Interviewer: The binder covers a strand edge, a neighbouring helix and surrounding loops on the acyl-coenzyme A thioesterase THEM4 from Actinomycetes.

The target sequence is MICALRNFLDDVAAAAPDAATLVTLTDDLNRWAERLAESAVPERRQIFARRLDLPGRGQTMSPCFTPIAGDRETVTGTVTFGRYFLGGGGAVHGGAIPLLFDEVLGRLASSGGRAPARTAYLHTDFRSITPVGAELAVRAWFVSEQGRKRILRAELTHGDTLCAEAEGLFIELRPDQP

The starting minibinder, 66 residues long, is MLILYVFGFKVELSRDEKGHKKLKVKPAIFPSDDDIDEDKFDESYGNIEEVLIYLSENFDDFFKNQ

Backbone model:
């Protein structure tokens, strides 16, 4: 369902439908919304954005990172930003890139048998335009791990071009923290 | 430089000497990145993802006004 929704959002962002299509589409969306409302659950039982086992964590708010290789301290993989993330001139809007980095760094920071950690700061440096629709490479790695503090960095590249880079501080949660 | 306070986070939006955009986000209660006190962080309830989603909806406009 979520992969199809991502594709639909890309198509919505790219389309200029005629009036008849807009009416039909609106009616169809409203009918599905009514059917989904029958299955509404409390926040504590929400599955949207909570399925770490699904591609993109089962959500549409940020791009889907596909891991390819890694170990306890590194991860590499790919991402393609769909038209839904377009800012202008074929470029991904700058806000989508920090969302990607928080996802990638956070997953790495809490991986490898480590206790969960939460983002304390995130710094993003924008180096070049990030193209929509291009397959981009992501690399992330630990810089230091001392006590409860984990510092990680990541890079987003298109071919030989550095599009953006980030640094995040993550703090290990105590055993009784949510 | 633009400084925003959103959902208990301090957000700094700036450009470097070459004009490249920079974004820094941290809990507003910490004066610097080197002073992140773990016990005070434990008491914070902010979710950085909410801040980043908010920023993503308006990102380019923040730089146009600076």
């Amino acid at each position: 369902m979520i992969c199809a929704l991502r594709n639909f959002l890309d198509d919505v962002a790219a389309a200029a439908p005629d009036a008849a299509t807009l009416v039909t589409l609106t009616d169809d969306l409203n009918r599905w919304a009514e059917r989904l409302a029958e299955s509404a659950v409390p926040e504590r039982r929400q599955i949207f954005a909570r399925r770490l086992d699904l591609p993109g964590r089962g959500q549409t708010m940020s791009p889907c990172f596909t891991p390819i290789a890694g170990d306890r301290e590194t991860v590499t993989g790919t991402v393609t930003f769909g038209r839904y993330f377009l800012g202008g001139g074929g470029a991904v809007h700058g806000g989508a890139i920090p969302l990607l980095f928080d996802e990638v760094l956070g997953r790495l920071a809490s991986s490898g048998g480590r206790a969960p950690a939460r983002t304390a700061y995130l710094h993003t440096d924008f180096r070049s335009i990030t193209p929509v629709g291009a397959e981009l490479a992501v690399r992330a790695w630990f810089v230091s791990e001392q006590g409860r503090k984990r510092i990680l960095r990541a890079e987003l590249t298109h071919g030989d071009t550095l599009c953006a880079e980030a640094e995040g501080l993550f703090i290990e949660l105590r055993p009784d923290q949510p | 430089m633009l400084i925003l306070y959103v959902f208990g986070f301090k957000v700094e939006l700036s450009r470097d000497e070459k004009g490249h955009k920079k974004l820094k986000v941290k809990p507003a209660i910490f004066p610097s990145d080197d002073d992140i006190d773990e016990d005070k962080f434990d008491e914070s309830y902010g979710n950085i993802e909410e801040v980043l989603i908010y920023l993503s909806e308006n990102f380019d406009d923040f730089f146009k006004n600076q």

Designer: Every structure and binding change here is a computer prediction, with no laboratory measurement behind it.

Interviewer: The first candidate carries I48K and E49K. Binder Ile48 touches target Thr119, and Glu49 pairs with target Arg57 near Glu103. Do the mutations make binding less effective?

Designer: Yes, far less, by prediction. The lysines form salt bridges with target Asp102 and Glu103, but Lys49 faces Arg57, and binder Ile53 leaves target Met61 and Leu99. Repulsion and lost packing probably outweigh the new pairs.

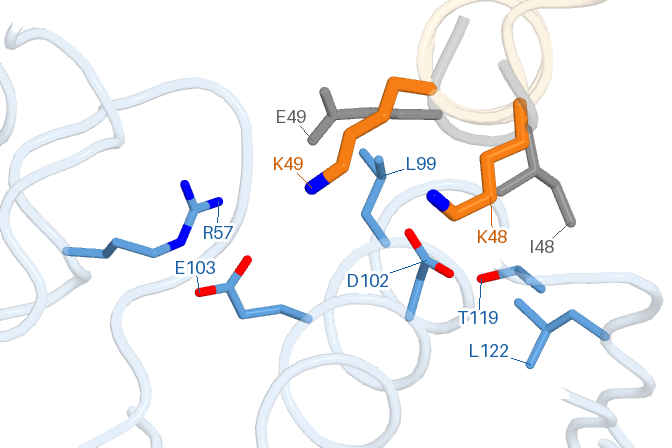
E49K and I48K near target Arg57, Asp102 and Glu103, with old side chains gray, new ones orange and target residues blue. Throughout, dashed lines are the polar contacts of just the one model drawn; the text counts only contacts that most of the models share.

Interviewer: Next, L52E and F59Y. Leu52 rests against target Pro98, Leu99, Asp102 and Leu122, and Phe59 against Gly94, Gly95 and Phe126. Is this worse than the current lead?

Designer: Yes, predicted binding is far worse, with no reliable placement. I suspect the charge entering a largely hydrophobic patch, though the mutations aren't separated.

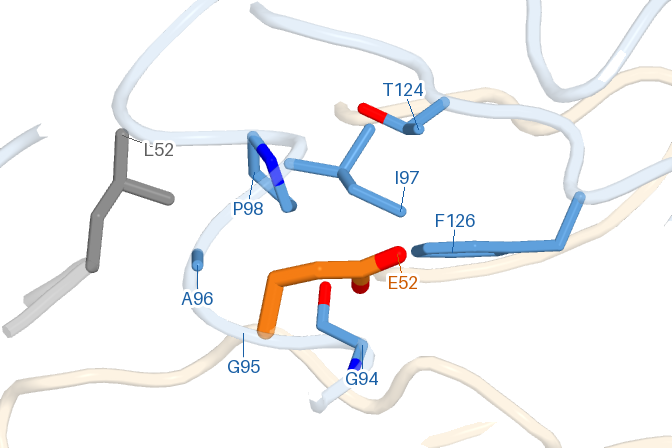
L52E, overlaid on the earlier pose, near target Ile97 and Pro98.

Interviewer: Take V25F and S56H. Val25 makes a backbone hydrogen bond with target Leu122, and Ser56 touches Gly95. Help or hurt?

Designer: They hurt in the prediction. Phe25 keeps the bond and adds packing. His56 reaches target His93, Ala96 and Leu99, but binder Ile53 loses Leu99, so the ring may crowd that helix.

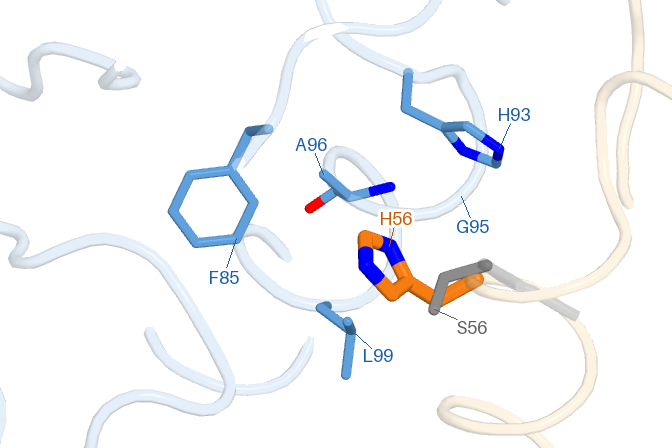
S56H beside target His93, Gly95, Ala96 and Leu99.

Interviewer: V25Y changes that strand position too, alongside D42N. Asp42 forms salt bridges with target Arg148 and Arg174. Is binding less effective?

Designer: Yes, it's predicted to be. Tyr25 lies against target Thr119, Tyr121 and Leu122 but loses the backbone bond, while neutral Asn42 only grazes the arginines. Either loss could matter.

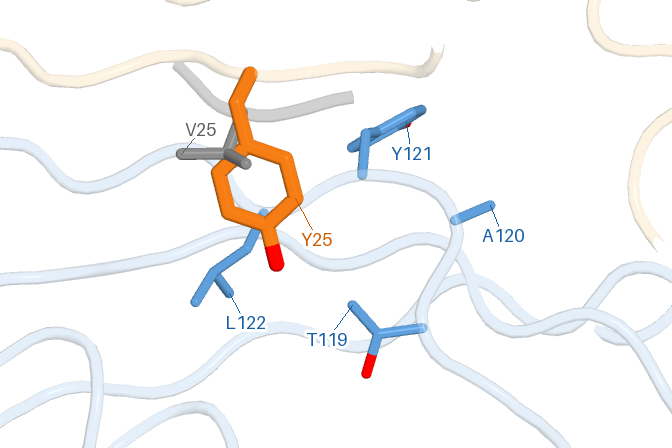
V25Y beside target Thr119, Tyr121 and Leu122.

Interviewer: D42K and E49W replace the acids paired with target Arg148, Arg174 and Arg57. A worse binder?

Designer: Yes, far worse as modelled, and its position is uncertain. Removing both acids and putting lysine near arginines plausibly spoils the charge match.

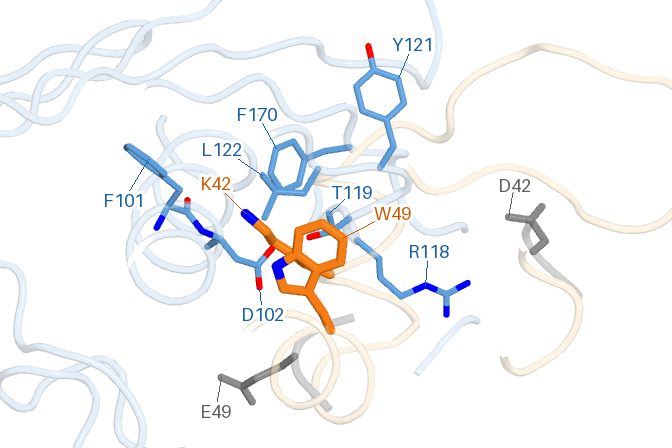
D42K and E49W, overlaid on the earlier pose, with target Asp102, Arg118 and Leu122.

Interviewer: Now V25F, at the position bonded to target Leu122, with F59E, replacing the ring against Gly94, Gly95 and Phe126. Help or hurt?

Designer: Neither, in the prediction. Phe25 keeps its bond and packs against Leu122, while Glu59 makes no lasting contact. That points toward S56H and L52E as the earlier problems.

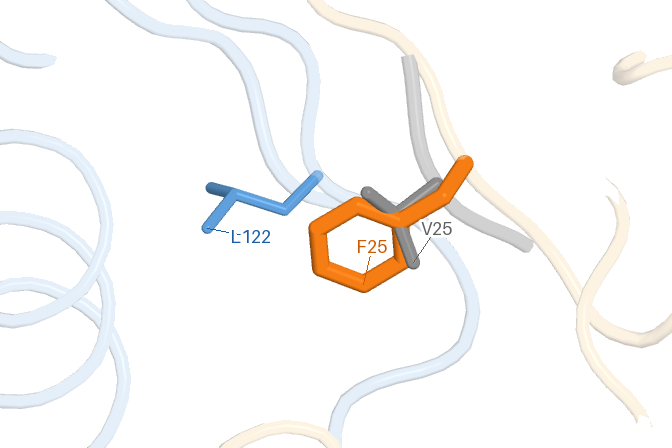
V25F beside target Leu122.

Interviewer: Consider P27N and E57Q. Pro27 only brushes target Ala120, and Glu57 has no regular contact. Do they make binding less effective?

Designer: No, more effective by prediction, so this becomes the current lead. Asn27 makes a backbone hydrogen bond with Ala120, plausibly because it supplies the amide hydrogen proline lacks. Gln57 stays out of contact.

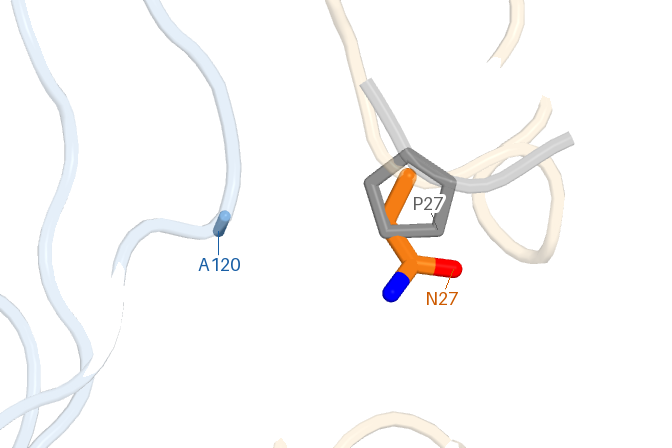
P27N beside target Ala120.

Interviewer: N27P restores proline at that Ala120 contact, together with F59H. In the current lead, Phe59 has no stable contact. Is this worse?

Designer: No, predicted binding is about the same, and the lead stays. The Ala120 bond disappears and His59 adds no contact, so that bond alone may not explain the previous gain.

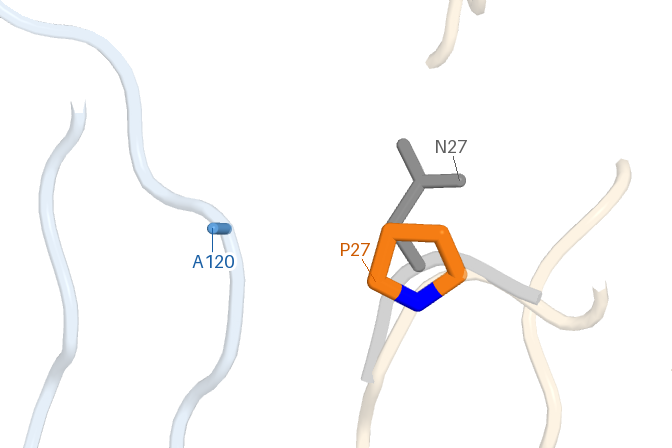
N27P beside target Ala120.

Interviewer: What about V51A with F59H? Neither old residue consistently touches the target. Help or hurt?

Designer: They help, by prediction, and both carry forward. Neither new residue makes steady contact, but binder Lys64 gains a backbone bond with target Gly88. Any effect is probably indirect.

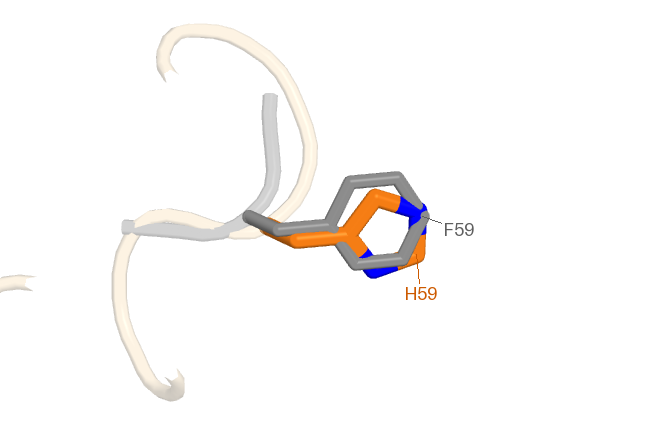
F59H, with no target residue close enough to draw.

Interviewer: Then K26L and P31E. Lys26 lies against target Tyr121, while Pro31 has no persistent contact. Is binding less effective?

Designer: No, it's predicted to be more effective, giving a new lead. Leu26 keeps the contact and may suit the aromatic ring better. Glu31 stays clear, though it could contribute indirectly, and binder Glu38 gains a hydrogen bond to target Arg148's backbone.

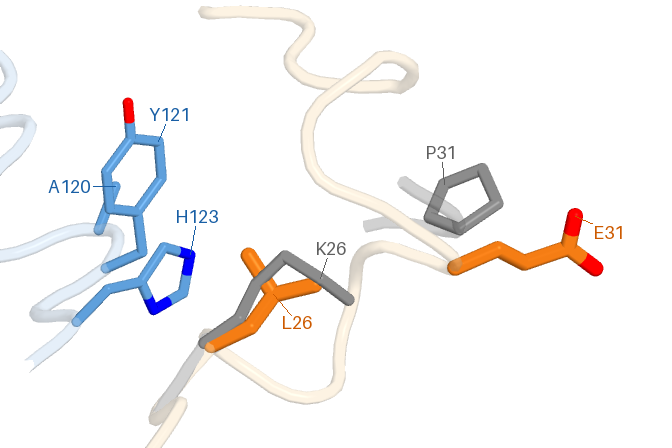
K26L and P31E, with target Ala120, Tyr121 and His123.

Interviewer: Next come D42Y and F63M. Asp42 pairs with target Arg148 and Arg174. In the current lead, Phe63 covers target His93, Gly94, Gly95 and Phe126. A worse binder?

Designer: Yes, worse as modelled. Tyr42 gains a hydrogen bond to target Asp176 but forfeits the salt bridges. Met63 keeps a backbone bond to Gly94 but packs only against His93. Both changes could cost something.

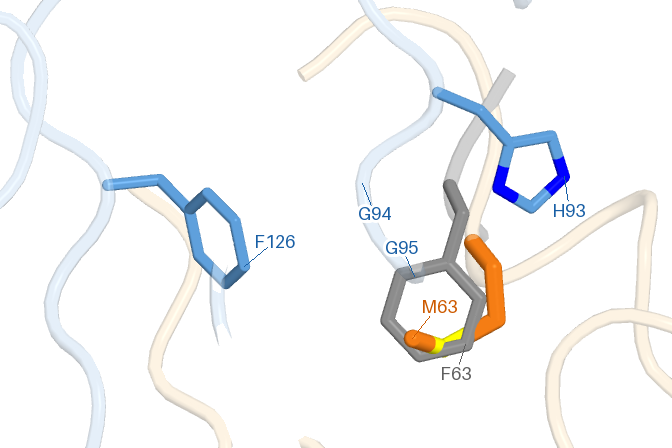
F63M near target His93, Gly94, Gly95 and Phe126.

Interviewer: Now I48L and K64R. Ile48 touches target Thr119 and Leu122, while Lys64 touches Gly87 and bonds to Gly88. Help or hurt?

Designer: Neither, by prediction, so the lead stands. These conservative swaps preserve the contacts, with Leu48 also reaching target Asp102.

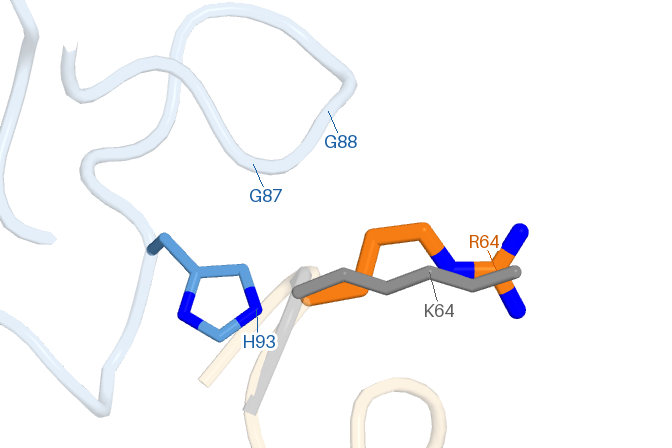
K64R beside target Gly87, Gly88 and His93.

Interviewer: I48L, at that same Thr119 and Leu122 patch, comes with I53W. Ile53 sits against target Met61 and Leu99. Is binding less effective?

Designer: No, equally effective in the prediction. Trp53 keeps both neighbours, reaches target Tyr84 and hydrogen-bonds to Met61's backbone. There seems to be room for bulk, without a clear reward.

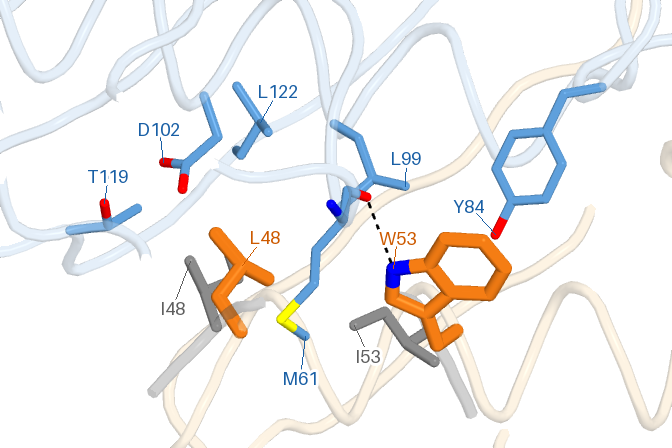
I48L and I53W among target Met61, Tyr84, Leu99, Thr119 and Leu122.

Interviewer: Pair I48L with I36V. Ile36 packs against target Lys149 and Leu169, and its backbone bonds to Lys149. Is this worse than the current lead?

Designer: No, predicted binding is about the same. Val36 loses the Lys149 packing but keeps the bond and Leu169, which may be enough.

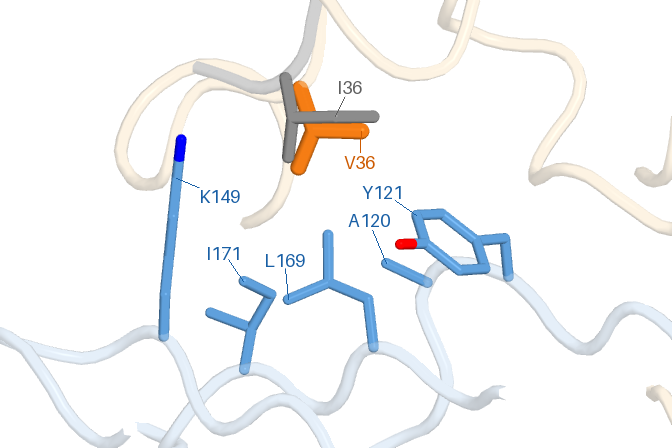
I36V near target Lys149, Leu169 and Ile171.

Interviewer: I36D changes that same residue, alongside D39E. Asp39 forms a salt bridge with target Arg174. Help or hurt?

Designer: They hurt, as modelled. Neither replacement holds a contact, and binder Asp33 loses target Tyr121 and His123. An acid at a hydrophobic contact may dislodge the loop, though D39E could share responsibility.

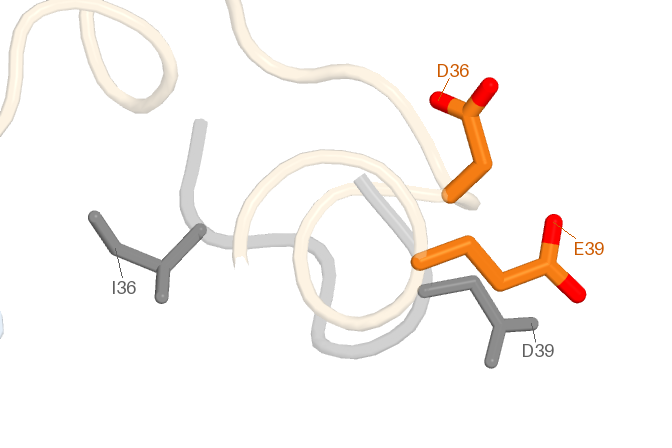
I36D and D39E, with the old binder overlaid on the new pose and no target residue close enough to draw.

Interviewer: Take H20Q and L23K. His20 skims target Phe126 and Arg127, while Leu23 packs against Pro98 and bonds to Thr124's backbone. Is binding less effective?

Designer: Yes, far less, by prediction. Gln20 gains hydrogen bonds to Arg127, and Lys23 keeps the backbone bond but loses Pro98. Replacing that hydrophobic contact with a charge is the likelier cause.

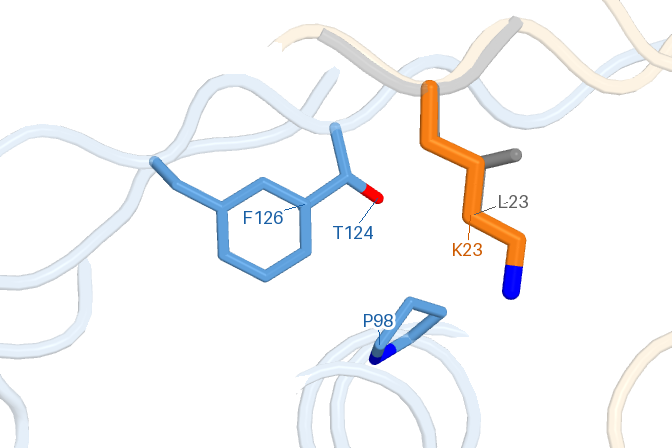
L23K near target Pro98, Thr124 and Phe126.

Interviewer: Which design comes out best overall?

Designer: The one carrying K26L, P27N, P31E, V51A, E57Q and F59H. It's predicted to bind far better than the start, with a confidently modelled interface.

Its sequence is MLILYVFGFKVELSRDEKGHKKLKVLNAIFESDDDIDEDKFDESYGNIEEALIYLSQNHDDFFKNQ

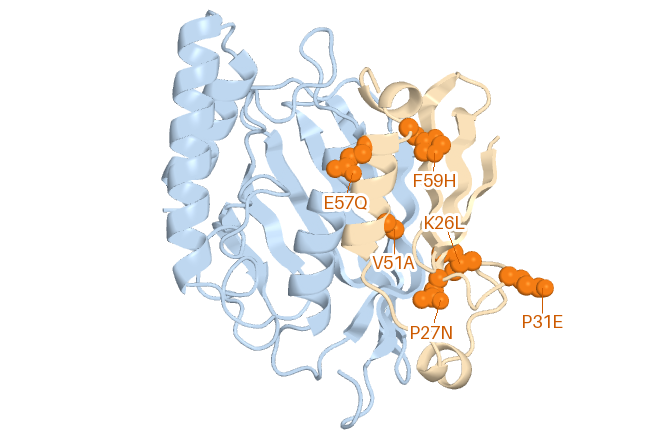
The final complex, with the target pale blue, the binder pale orange and side chains that differ from the start as orange spheres.

Interviewer: So what does this target want from a binder?

Designer: The predictions favor a binder strand, Lys21 through Asn27, pairing its backbone with the target's edge from Ala120 to Phe126. They favor hydrophobic side chains at binder positions 23 and 52 against target Pro98, 26 against Tyr121, 36 against Leu169, 48 against Leu122 and 53 against Met61 and Leu99. The best design also has Phe41 against target Ile171 and Phe63 over Gly94 and Gly95.

Around that packing, they favor acids: binder Asp39 and Asp42 facing target Arg174 and Arg148, and Glu49 facing Arg57. Avoid removing those acids, putting charges into the hydrophobic contacts, or adding bulk at binder position 56. Since the mutations come in pairs, these individual preferences remain inferences.